The target is an AHSA1-like N-terminal domain-containing protein (activator of Hsp90 ATPase) from Parascaris univalens. The site spans its N-terminal helix, a proline-containing loop and the neighboring strands, and the binder is an 81-residue minibinder. All structures and binding outcomes here come from computation, and none is measured.

Target sequence: MRIFEVVAEMSKSGEGDPQQIVEKRPDTVNVEFPPRLQRDATPWSKERLRELLEGGTVEKGPIVVKFTNFKKIDGEATAESRGSGAIVFPFKWNIELKFTVKVAGSDVEYEGYIEIPNLSDENEADNVDVTLSLETMGPYDAEIRHLFNNEVTAFIRKQMAVYIRVHS

Starting binder: NKEIINLTQKQLEEIFEELRAPKFFIENFPLNAEEIRGFLAIHRAVEAYMERVKPSPASREVLSLIRETIRYLERQLKKLQ

In silico complex, binder last:
């Protein structure tokens, strides 16, 4: 609906003018337009990504995957106000996130990490690429790879959808 | 004789989503008084528009979100004065 553009257009007509509410303030002459501003969102975005991903778990049958900490979180994020008052959040990230896998009824534990390369605001959550790097070999290799191709990828894409919206 | 604006449920949901990003920006990044006044101006304009919309649960949610954002901006502006 582009609501900020709708109300800006209505202010040009004058009738039913929402801008008359703000013109009661003598200091609004230079502020009738939303400010055009840009802020570095990199520290906030790193913390948000940690909140969404670190400590996350995915379980399937006896297999439990736990994401532990970032091996790499490189990139940048910006928050920008447009002239209409709309806000956009351009970002670009290369992510490597460590995990452990435990298998119930076994002493076997796996370690590894996933890669989320070239995560940007031009992606949609359902096309986020997740690559597995399994650093341990063991009897459950095939089952773990299957889990990562399905349930883990779905978990990551869900969390990336939350991040991409920035307001969840 | 104010005219009533009819919006669909989908349009109201879209407006709600459009308001989330600026609310997030306003709440999470420092703003000076001029910037706050600019955001107040446009949010008050949206509020006035939405007050002309035919009342519904969805339109009330949009109004609640706008008003919450305006109240936050007003509090922040007062701290700078």

At the outset, binder helix 1 runs from target M1 and F4 toward I87 and W44. The following loop lies by target R39, and helix 2 returns along target L37, P35 and V7. Mutations always refer to the binder.

Step 1. The modeled complex suggests that A21G, F25Y, E35L and I42L together loosen binding greatly versus the starting design. No reliable pose emerges, so only the old contacts offer clues. Binder F25 sits among target L37, R39, A79 and I87, where an added hydroxyl may be hard to bury, and leucine cannot keep binder E35's salt bridge to target R39. The start remains the incumbent.

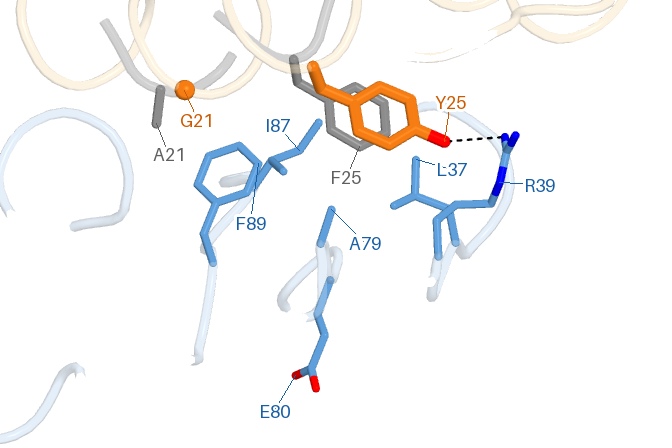
F25Y and A21G near target L37, R39 and I87, with old side chains gray, new ones orange and target residues blue. Dashes in these pictures mark polar contacts in a single prediction; the description keeps to bonds found in a majority of the models.

Step 2. I'd call E14F, F24L, F39H and R52F a heavy loser for predicted binding, with no dependable placement on the target. In the incumbent, binder F24 rests on target W44, F89 and V166, and binder F39 on target P35, L37 and I87. A more polar histidine may suit that greasy patch poorly, though the mutations cannot be separated.

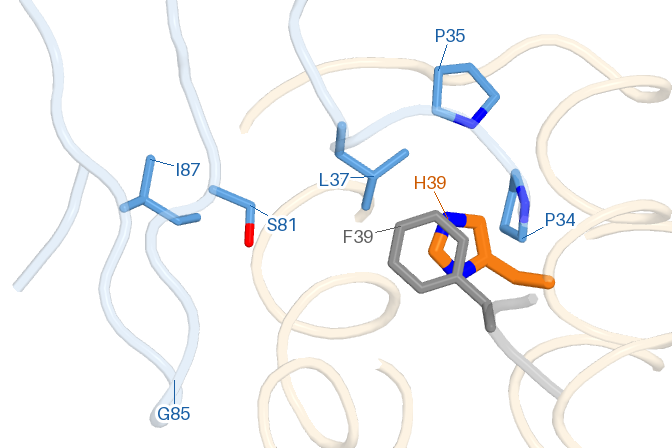
F39H beside target P35, L37 and I87.

Step 3. When E17L, A41S and A48E are introduced into the incumbent, predicted binding is essentially unchanged. Binder L17 gives up a salt bridge to target R165, while S41 gains a hydrogen bond to the backbone of target E32. Position 48 goes from grazing target I21 to having no stable partner. These changes may be minor or may cancel, and none is kept.

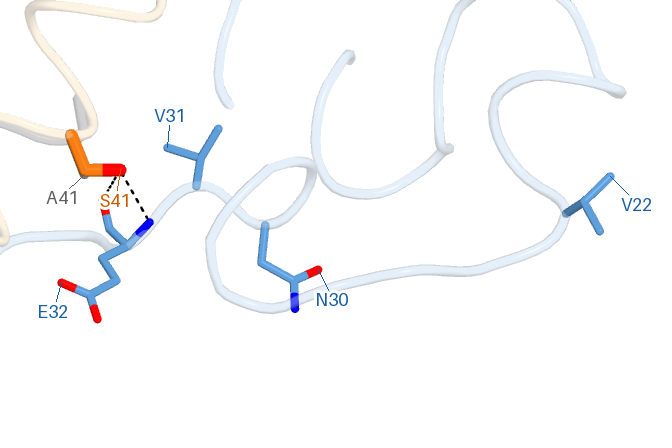
A41S near target V31 and E32.

Step 4. Evaluated E14Y, F24I and Y49I. This binder is predicted to bind about as strongly as the incumbent, which stays. The pose shifts, and binder I24 keeps the same target partners as phenylalanine. Position 14 loses its hydrogen bond to the target M1 backbone, and I49 only brushes the helix where tyrosine covers target I3, V6, V7 and M10. Neither original contact seems indispensable in this combination.

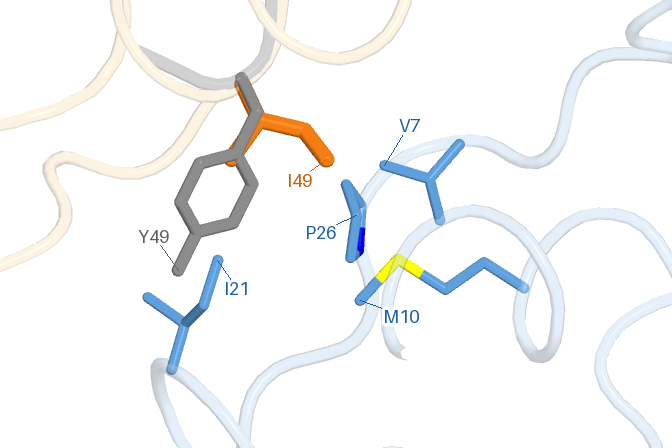
Y49I near target V7, M10 and I21, with the old binder laid onto the new pose.

Step 5. As a variant of the incumbent, F39W, A41F and I42A is a stronger predicted binder, and it becomes the new incumbent. All three lie in helix 2. Binder W39 trades target L37 and I87 for P34 while keeping P35. F41 reaches target R25 and F33, where alanine made only glancing contact with V22 and V31. A42 keeps target F4, leaves V7 and adds F33 and P34.

Aromatic rings pack well against prolines and other rings, and shrinking position 42 plausibly lets the target loop settle closer. Binder N28 also gains a hydrogen bond to target W44. The credit belongs to the set.

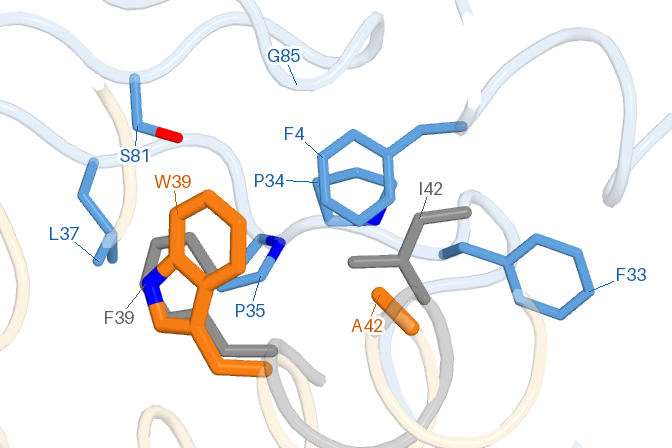
F39W and I42A beside target F4, F33, P34 and P35.

Step 6. Change: I15F, F29R, L31V and E35W. Predicted effect on the binder's hold on the target: far looser, with no credible pose. Binder F29 normally lies on target R39, A41 and A79. Putting arginine there while removing E35 would set a positive charge beside target R39 and take away its acidic partner, a plausible source of trouble.

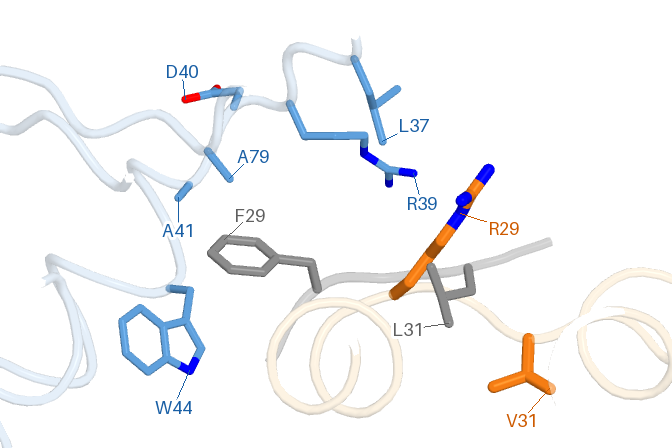
F29R and L31V near target L37, R39 and A79.

Step 7. The modeled complex suggests that F25H, L31E, W39Y and A45K loosen binding sharply versus the incumbent, and the binder's position becomes uncertain. Histidine replaces binder F25 on the target strands, tyrosine offers target P34 and P35 a smaller ring, and lysine replaces the alanine against target V7. Added polarity on largely nonpolar surfaces may explain the loss.

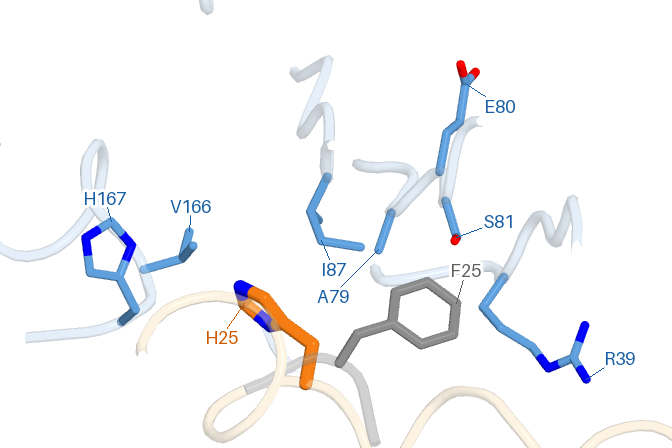
F25H near target R39, A79 and I87, with the variant laid onto the earlier pose.

Step 8. I'd call E35H, F41Y and A45I a loser by a wide margin for predicted binding. Yet binder Y41 adds a hydrogen bond to target S11, and I45 reaches beyond target V7 to V22 and F33. H35 keeps target L37 but swaps the R39 salt bridge for a hydrogen bond. Losing that charge pair may matter, but the contacts do not clearly explain so large a drop.

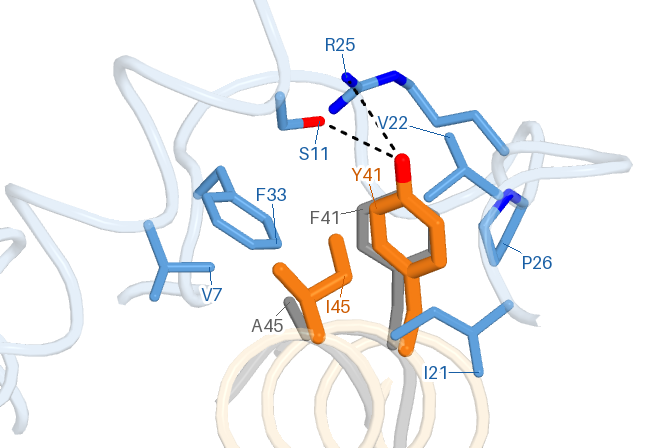
F41Y and A45I among target V7, S11, V22 and F33.

Step 9. When I15L, P22K, F24L and V46I are introduced into the incumbent, predicted binding is greatly weakened and no trustworthy complex forms. Binder P22 touches target F4 and I87, which offer a lysine no countercharge. The other swaps stay hydrophobic but reshape side chains facing target I3, F4 and W44, so they may contribute too.

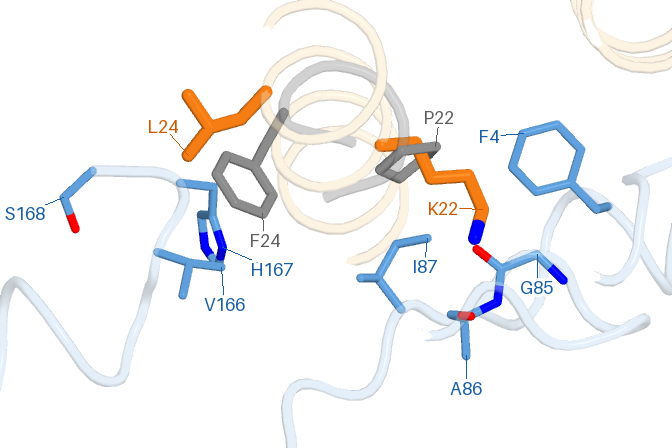
P22K and F24L near target F4, I87 and V166, with the variant laid onto the earlier pose.

Step 10. Evaluated L19E, F24Y, F41M and R52F. This binder is predicted to bind far more weakly than the incumbent, in a shifted pose. Binder E19 hardly reaches target F4, which leucine packs against, and M41 lets go of target R25 and F33. Y24 still meets target W44, and F52 finds target P26. The lost packing on the target's two phenylalanines is a reasonable suspect.

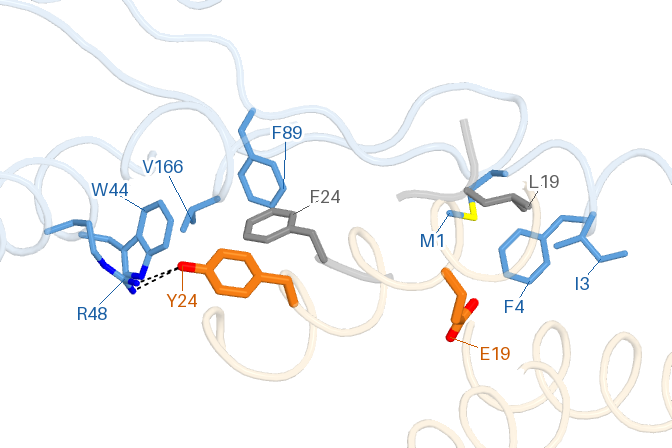
F24Y and L19E near target F4, W44 and F89.

Step 11. As a variant of the incumbent, E18F, G38Y and A42L is a much weaker predicted binder, with no settled pose. Phenylalanine cannot make binder E18's hydrogen bonds to the backbone of target R2 and I3. Binder G38 and A42 both face the target loop around F33, where larger side chains could crowd the fit.

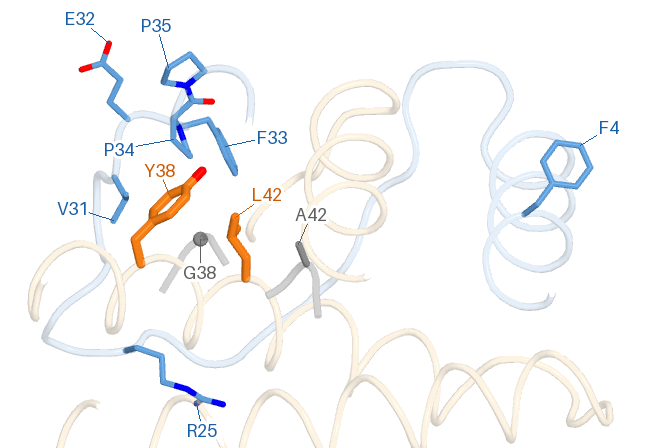
G38Y and A42L beside target F4, F33, P34 and P35.

Step 12. Change: P22L, H43L, A45M and V46A. Predicted effect on the binder's hold on the target: tighter, so this becomes the incumbent, carrying the step 5 mutations forward. Binder L22 keeps target F4 and I87, and L43 gives target F4 a fully nonpolar neighbor. M45 extends from target V7 to M10, S11 and F33, while A46 only skims target I3, F4 and V7, which valine pressed against.

Flexible methionine may fill the space between the target helix and loop, and leucine generally suits a helix better than proline. Binder E18 also gains a hydrogen bond to the target F4 backbone. No mutation is isolated.

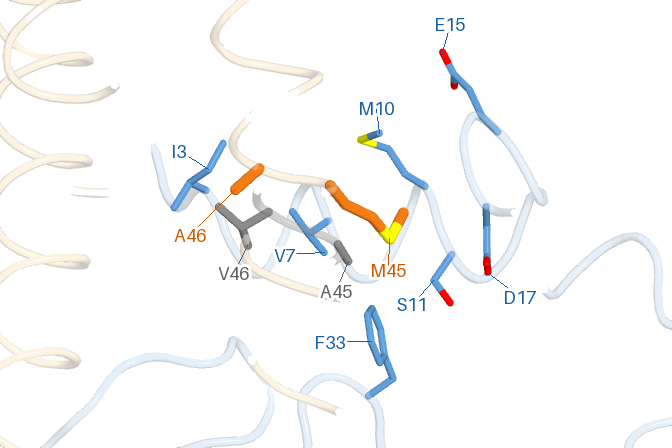
A45M and V46A along target V7, M10, S11 and F33.

Step 13. The modeled complex suggests that E34K, A48K and Y49F do not appreciably change binding versus the incumbent, which is retained. Binder positions 34 and 48 have no lasting target partner before or after. F49 covers target M1, I3, V6 and M10 just as tyrosine does, so the hydroxyl appears unnecessary.

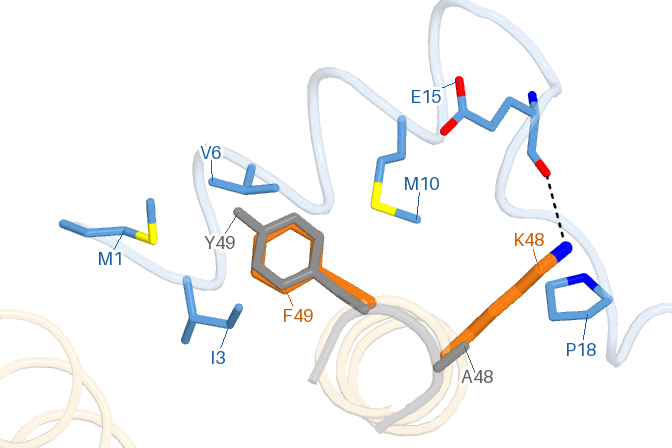
Y49F and A48K near target I3, V6 and M10.

Step 14. I'd call E14Q, E35K, F41M and A46E a severe loser for predicted binding, and its placement is unresolved. E35K turns the partner of target R39 into a like charge. A46E puts an acid beside nonpolar target I3, F4 and V7, and F41M removes the ring lying on target Q19 and F33. Any of these could be costly.

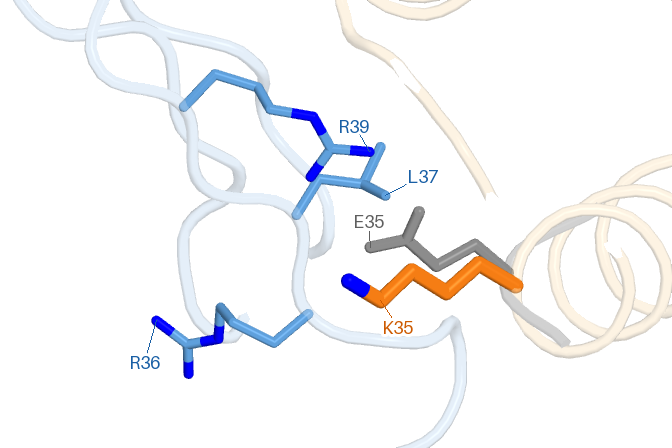
E35K beside target L37 and R39, with the variant laid onto the earlier pose.

Step 15. When E14K, L19Y, L22A and E35N are introduced into the incumbent, predicted binding is much weakened, without a convincing pose. Both binder leucines rest on target F4, so enlarging one and shortening the other may spoil that fit. Neutral asparagine also cannot form the salt bridge to target R39.

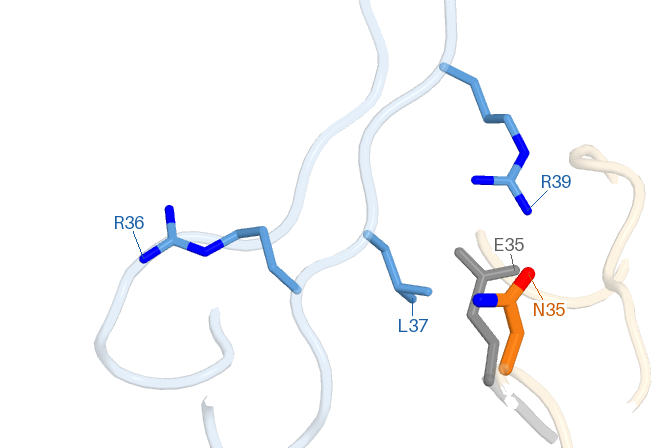
E35N beside target L37 and R39, with the variant laid onto the earlier pose.

Step 16. Evaluated E34K, Y49F and P55D. This binder is predicted to bind about as well as the incumbent and does not replace it. Binder F49 again preserves tyrosine's contacts. K34 now touches target T28 with no evident benefit, and loop position 55 stays without a consistent target contact.

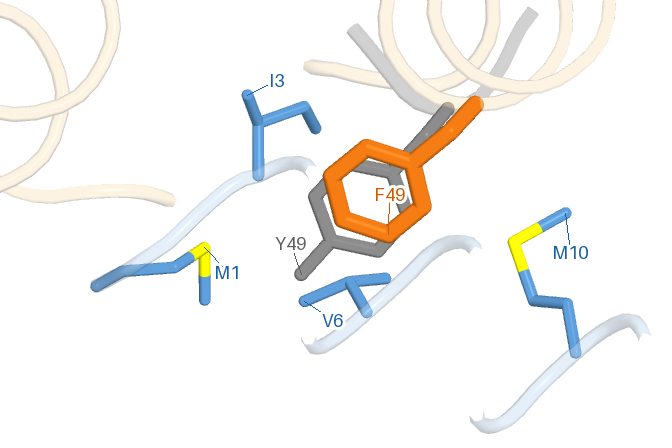
Y49F against target M1, I3, V6 and M10.

Step 17. As a variant of the incumbent, L22M, F24Y and N28V is a weaker predicted binder. Binder M22 keeps target I87 but leaves F4 for L37, and Y24 loses target F89. V28 still touches target W44 but cannot hydrogen bond to it as asparagine does. These losses together may account for the decline.

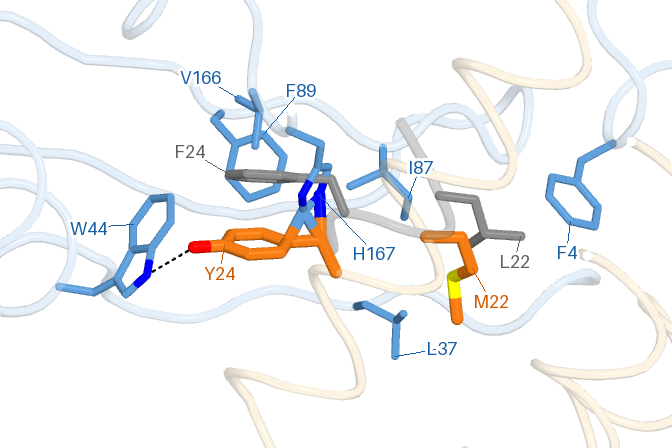
F24Y and L22M near target F4, W44, I87 and F89.

The best design is the step 12 incumbent, carrying P22L, F39W, A41F, I42A, H43L, A45M and V46A. Its predicted binding is far better than the start's, and its modeled interface is confident.

Final binder: NKEIINLTQKQLEEIFEELRALKFFIENFPLNAEEIRGWLFALRMAEAYMERVKPSPASREVLSLIRETIRYLERQLKKLQ

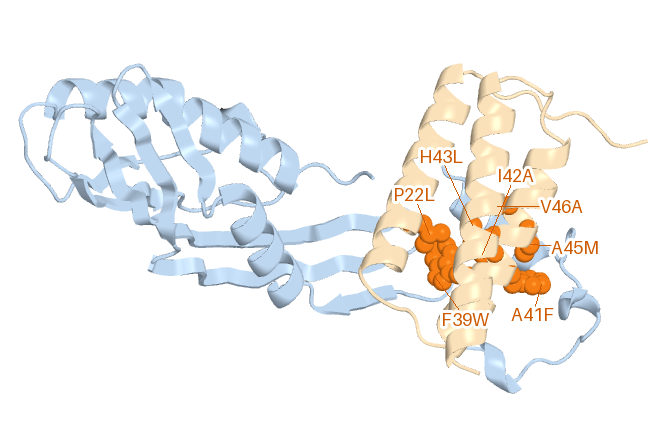
The final complex, with the target pale blue, the binder pale orange and side chains that differ from the start as orange spheres.

The predictions favor a mostly hydrophobic interface, though every preference is inferred from grouped mutations. Target F4 is best surrounded by binder leucines 19, 22 and 43. The target's F33–P35 loop suits binder W39 and F41 with a small A42, and its N-terminal helix suits binder M45 next to a small A46, with either tyrosine or phenylalanine at 49. Binder F24, F25 and F29 cover the surface around target W44, I87 and A79, although isoleucine at 24 is tolerated in one combination.

The favored polar anchors are binder E18 against the target's N-terminal backbone, N28 against target W44 and E35 against target R39. Every variant that replaces E35 is predicted to bind far worse. Binder positions 34, 48 and 55 appear permissive. The predictions argue against charges at binder positions 19, 22, 29, 45 and 46, more polar rings at 25, and added bulk at 38 and 42.